User: What surface does this minibinder cover on its target, a Cro/CI family transcriptional regulator from Planctomycetia?

Target: MTADLNQQLGATIRQNRVLLGLSQEALGKRIGVTFQQIQKYEKGKNQVSLTTLVRLAEAFETTVGELVESALGKEKPESGGLSNRQMLELQKRLAKLKPHQLRGIKLLVHNLVDETD

Starting binder: SKAEEILRIAEEYGPNPFVAALIGALVLGSEEALKEFEEEIKERVKNGEIKGYDEEDVEVAFNIARNVRKAL

The predicted pose of the binder on its target:
């Protein structure tokens, strides 16, 4: 029970951290632990206390309930794809980018595809 | 090369492998090209050029980016 849940939660922590563009050190600083502790959480080697889970949810701009549901596998990716919930969460995180930042990325992608100088 | 231009753009946004993976998935026209780009990013992580992330982070980032591409 607990070891498998720790591994599932660890994978969920890593996914959310990578989505936000945080290093393990940056996440550790946000929640008040060392990057080594983050590594142990992500590998499922340490249990995550309720206090730490709350801080993780705050850092990931989500709720404890949503974080736990992802770890329990209640929202499975379709054929290795993102679940509807993961897509909504990605949209929320992309919406936190300033409009000019997002527009700039789209324009650069167009320029690279078109090979225009 | 396109890979070097993608990395340069992604680095202006931060050393985030997901940003590089997302741009790569949108710009590169084949899965073979995307896999080659993924391996280049992994090599830069391995040699310390991209700090704060490991090769597993890169794999997670590129899988997420592929799924975003499919959904679009």
């Amino acid at each position: 029970m607990t070891a498998d849940l720790n591994q599932q939660l660890g994978a969920t922590i890593r996914q959310n951290r990578v989505l936000l563009g945080l290093s393990q050190e940056a996440l550790g600083k946000r929640i008040g632990v060392t990057f080594q502790q983050i590594q142990k959480y992500e590998k499922g080697k340490n249990q995550v206390s309720l206090t730490t889970l709350v801080r993780l949810a705050e850092a990931f701009e989500t709720t404890v309930g949503e974080l736990v549901e992802s770890a329990l596998g209640k929202e499975k990716p379709e054929s290795g794809g993102l679940s509807n919930r993961q897509m909504l969460e990605l949209q929320k995180r992309l919406a936190k980018l300033k409009p000019h930042q997002l527009r700039g990325i789209k324009l650069l992608v167009h320029n690279l595809v078109d090979e225009t100088d | 090369s396109k890979a070097e231009e993608i990395l340069r753009i992604a680095e202006e946004y931060g050393p985030n492998p997901f940003v590089a993976a997302l741009i790569g998935a949108l710009v590169l026209g084949s899965e073979e090209a995307l896999k080659e780009f993924e391996e280049e990013i992994k090599e830069r992580v391995k040699n310390g050029e991209i700090k704060g992330y490991d090769e597993e982070d890169v794999e997670v980032a590129f899988n997420i980016a592929r799924n975003v591409r499919k959904a679009l």

Reply: It covers two helical regions: one around target R14, V18 and L19, and a largely hydrophobic stretch from L82 to L112. All structures and outcomes here are computed, and none has been checked by experiment.

User: What do binder edits P15F, F18T and N67D do?

Reply: Predicted affinity increases, making this variant the parent. In helix 2, T18 trades phenylalanine's contacts with target L19 and L90 for a hydrogen bond to V18's backbone. In helix 4, D67 adds a bond to target L82's backbone and reaches M87. Loop residue F15 finds no steady partner. The binder also shifts, so credit is unclear.

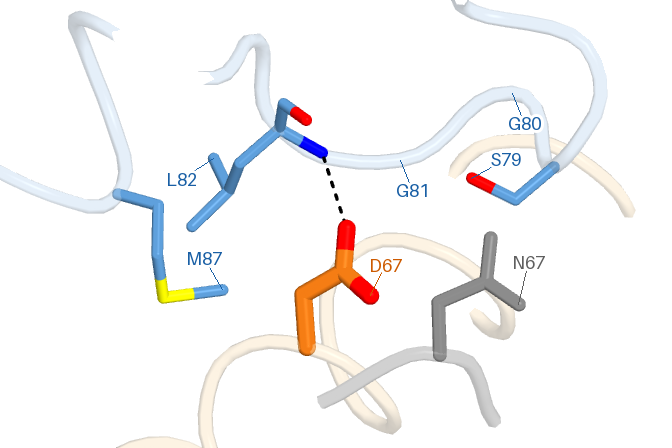
N67D near target L82 and M87, with the old side chain gray, the new orange and target residues blue. Each close-up shows one of several predicted models, with close polar atoms joined by dashes; the text follows the consensus of the predictions, so the two can differ.

User: And K2H with N63S?

Reply: The pair is predicted to be harmful, and the model cannot place the variant reliably. The parent's K2 only grazes target V113, while N63 bonds to S79's backbone, which shorter serine may not reach.

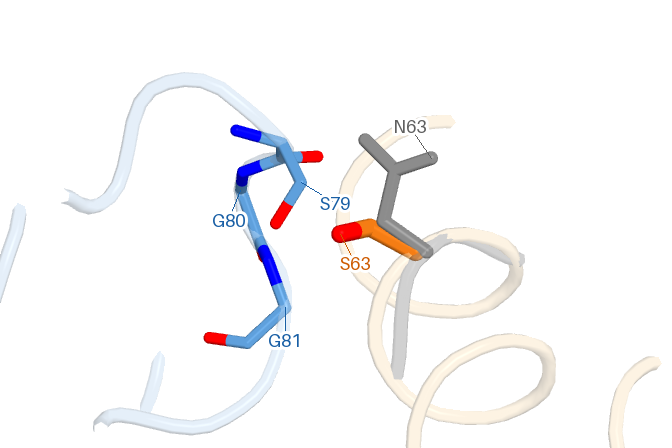
N63S overlaid on the parent's pose, near target S79, G80 and G81.

User: What about E5K, L26Q and I64V?

Reply: This scores below the parent, with an uncertain binding position. E5 and L26 are peripheral, whereas I64 nestles against target V18, L19 and L82. Valine may underfill that patch, though no edit is isolated.

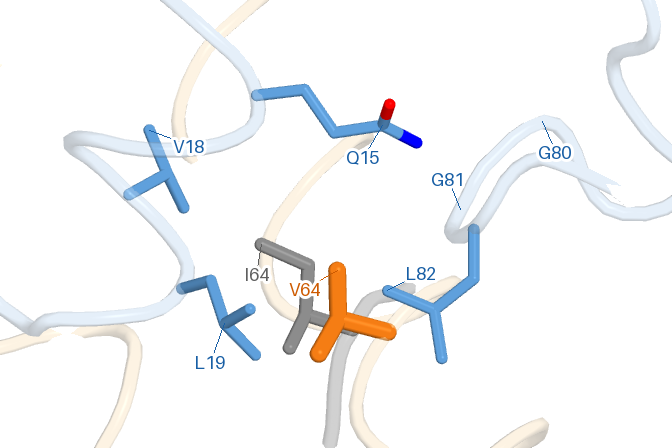
I64V beside target V18, L19 and L82.

User: How do K2Q and D67I fare?

Reply: Predicted binding is weaker, and the placement is again doubtful. Isoleucine cannot make D67's side-chain hydrogen bond to target L82, but losing the lysine could matter too.

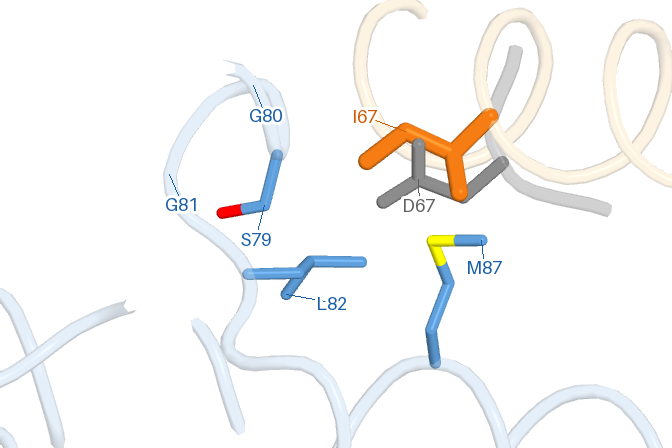
D67I near target L82 and M87.

User: And Y53W with D67N?

Reply: Together they are predicted to be harmless but no help, so the parent stays. Loop residue W53 lies along target G21, L22 and S23 without tyrosine's backbone bonds. N67 bonds to target S79 instead of L82.

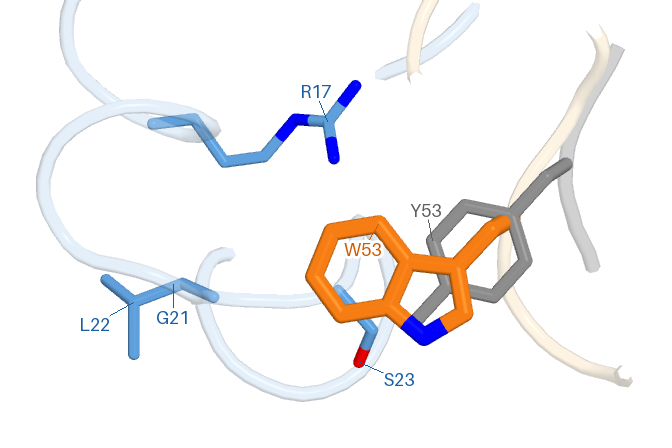
Y53W beside target G21, L22 and S23.

User: What does I9V do?

Reply: Predicted affinity decreases. The smaller helix 1 side chain meets target L108 instead of L112, and binder I64 and D67 lose interactions with L82, suggesting that the change spreads across the interface.

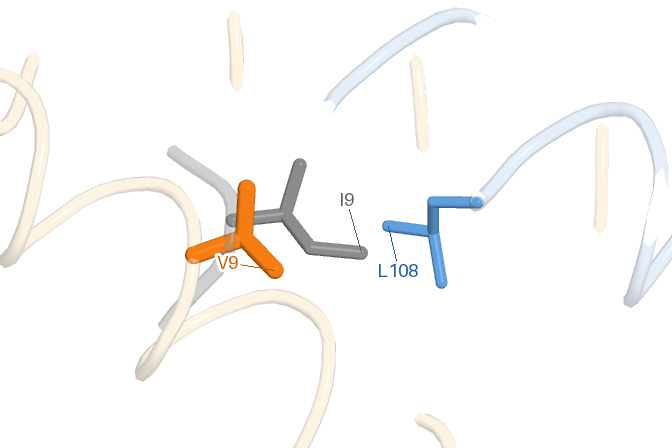
I9V near target L108, with the parent overlaid on the new pose.

User: What about V27A and N63Y?

Reply: Predicted binding is much weaker, with no dependable structure. Alanine probably loses V27's hydrophobic contact with target V109 and V113, and tyrosine may crowd the loop at S79 and G80.

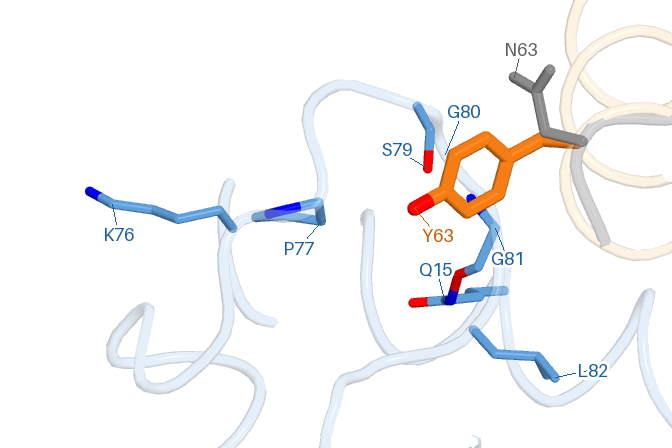
N63Y overlaid on the parent's pose, near target S79, G80 and L82.

User: And V19E with Y53W?

Reply: This variant scores above the parent and replaces it. Where V19 has no steady partner, E19 forms a salt bridge with target R93. W53 gives up tyrosine's hydrogen bonds but reaches target V18. The binder shifts, bringing helix 1 against target G104 and L107, while D67 loses its backbone bond. The new charge pair is a plausible contributor, though not isolated.

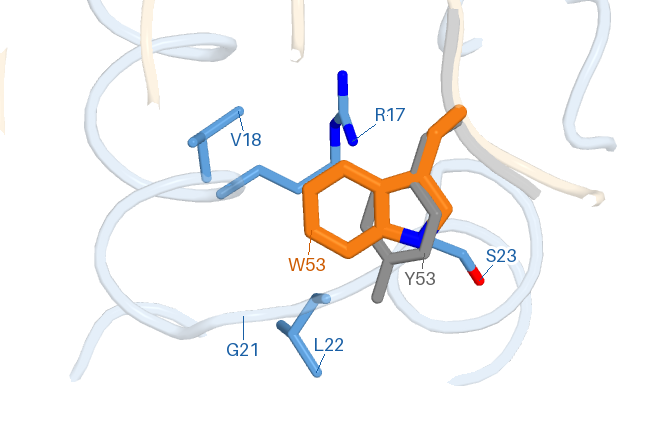
Y53W near target V18, G21 and L22, with the parent overlaid on the new pose.

User: How does G52L fare?

Reply: It is predicted to be very harmful. The loop's backbone hydrogen bond to target Q24 disappears, leucine merely brushes S23, and neighboring W53 loses L22. Glycine may allow a loop shape that leucine disfavors.

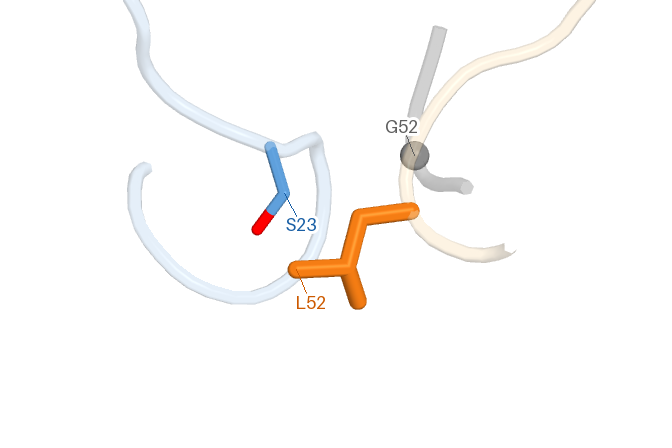
G52L beside target S23.

User: What about I9V with A20I?

Reply: Predicted affinity increases, and both edits are kept. V9 retains target G104 and swaps L107 for L108, while binder E5 gains L112. Position 20 has no steady target contact either way. Since I9V alone scores below an earlier parent, either I20 or the shifted pose may make the difference.

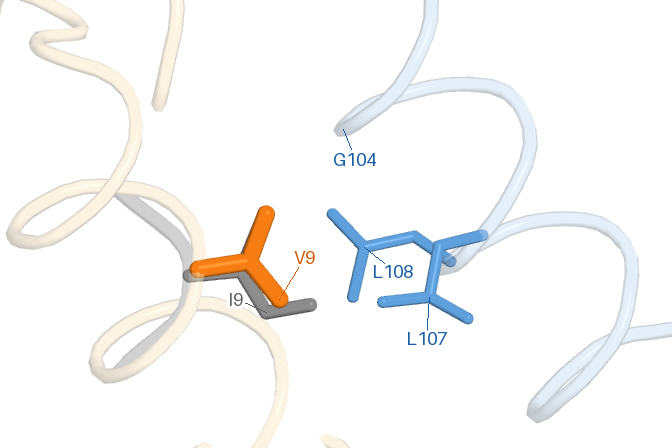
I9V among target G104, L107 and L108.

User: And G14A with F15W?

Reply: The variant scores below the parent. A14 loses glycine's backbone bond to target Q101. F15 by now rests against Q101 and I105, but W15 only skims I105. Helix 1 also loses contacts, so this loop may tolerate extra bulk poorly.

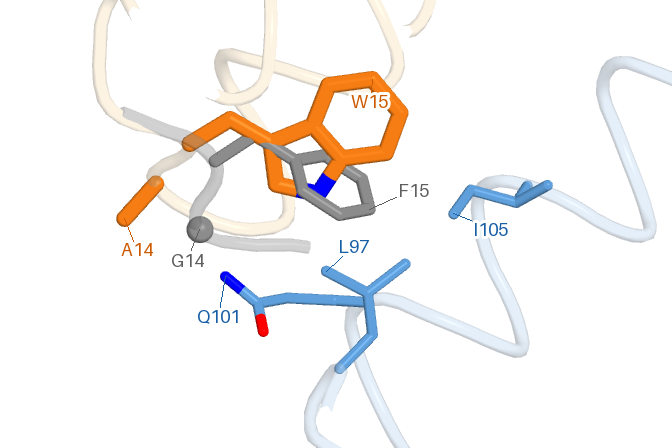
G14A and F15W near target L97, Q101 and I105.

User: What does V27L do?

Reply: It is predicted to be helpful and joins the parent. Valine sits against target L112 and V113, while leucine touches these and L108 only lightly, which hardly explains the gain. The benefit may be indirect: binder Y13 reaches target R103, and E19 bonds to Q101.

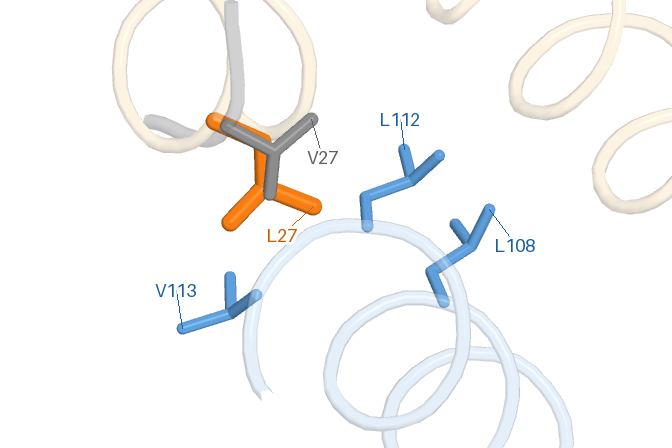
V27L near target L108, L112 and V113.

User: And E40I with N47S?

Reply: Predicted binding is about unchanged, and neither is kept. Both positions lie in helix 3, without steady target contact before or after.

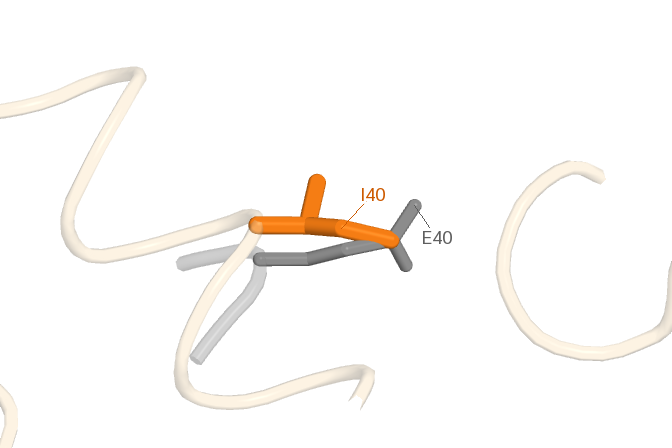
E40I, with no target residue close enough to draw.

User: How about A3M with G52L?

Reply: Predicted affinity decreases. Position 3 stays off the interface, L52 adds only a faint touch on target E25, and binder E19 loses its bond to Q101. The earlier G52L result points to leucine as the likelier cause.

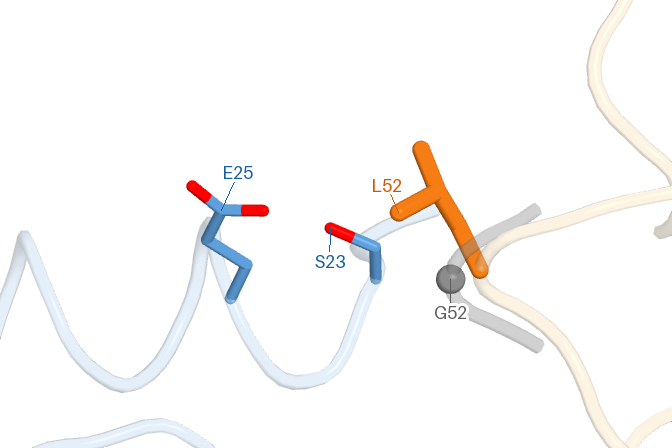
G52L near target S23 and E25.

User: What do N16D and P17L do?

Reply: Predicted binding is stronger, and both carry forward. D16 gives up asparagine's hydrogen bond to target G21 but stays beside it and forms a salt bridge with R93. That arginine plausibly suits a second acidic partner. Position 17 has no steady contact, though replacing proline could affect the start of helix 2.

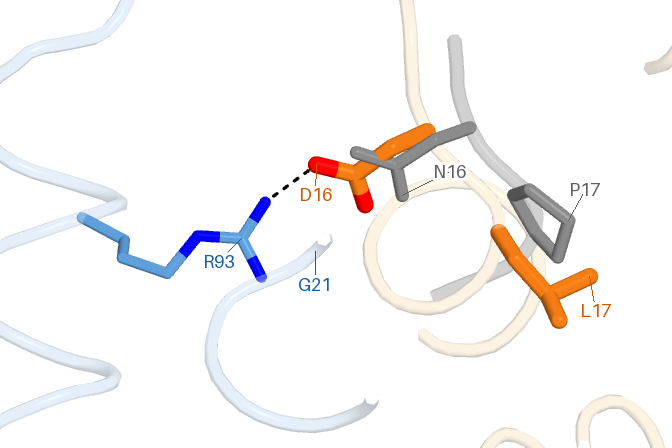
N16D and P17L near target G21 and R93.

User: And I64E?

Reply: It scores far below the parent. Glutamate leaves isoleucine's site among target Q15, V18, L19 and L82 and bonds to Q86, while binder V68 loses M87. A hydrogen bond apparently cannot repay the lost hydrophobic contact.

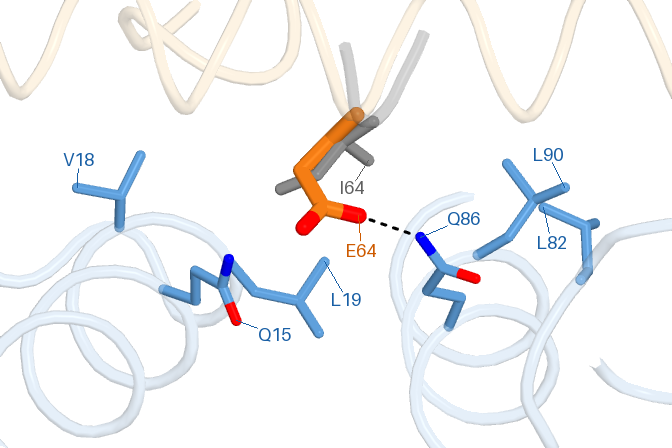
I64E near target V18, L19, L82 and Q86.

User: What about E5K, F15Y and I64S?

Reply: The combination is predicted to be harmful. K5 loses glutamate's bond to target N111, Y15 moves from Q101 and I105 toward L97 and K98, and S64 keeps only L82. Any could contribute, although the small polar serine seems ill suited to that greasy patch.

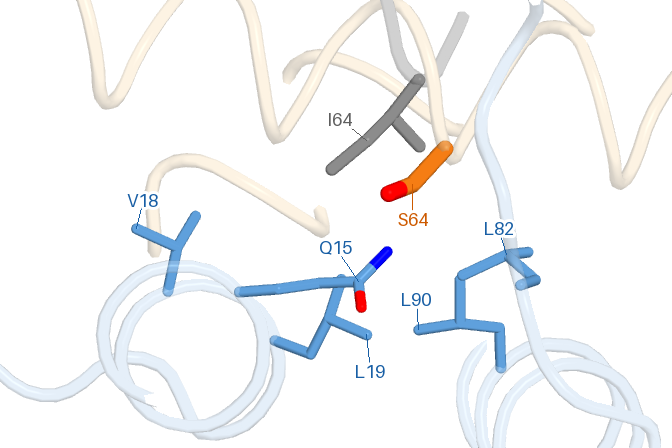
I64S near target V18, L19 and L82.

User: Which design comes out best?

Reply: The parent carrying I9V, P15F, N16D, P17L, F18T, V19E, A20I, V27L, Y53W and N67D. It scores far above the start, with a confidently predicted interface.

Final binder: SKAEEILRVAEEYGFDLTEIALIGALLLGSEEALKEFEEEIKERVKNGEIKGWDEEDVEVAFNIARDVRKAL

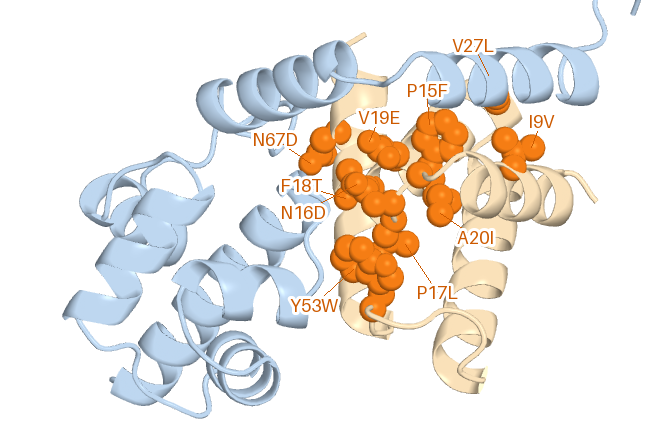
The final complex, with the target pale blue, the binder pale orange and side chains that differ from the start as orange spheres.

User: What does this target want from a binder?

Reply: The predictions favor hydrophobic anchors flanked by acidic residues. Binder I64 fills the patch at target V18, L19 and L82. I6, V9, I23 and L27 cover the helix bearing L108 and L112, while aromatic F15 meets I105 and W53 lies along G21 to S23. Binder D16 and E19 pair with target R93, and D54, E56 and D57 with R14, although those three are never varied. Small polar T18 bonds to the target backbone.

They also favor keeping glycine at binder position 52 and, less certainly, glycine at 14, asparagine at 63 and a polar residue at 67. Avoid a charge at 64, and probably a smaller side chain there too. Many edits come in groups, so their individual roles remain inferences.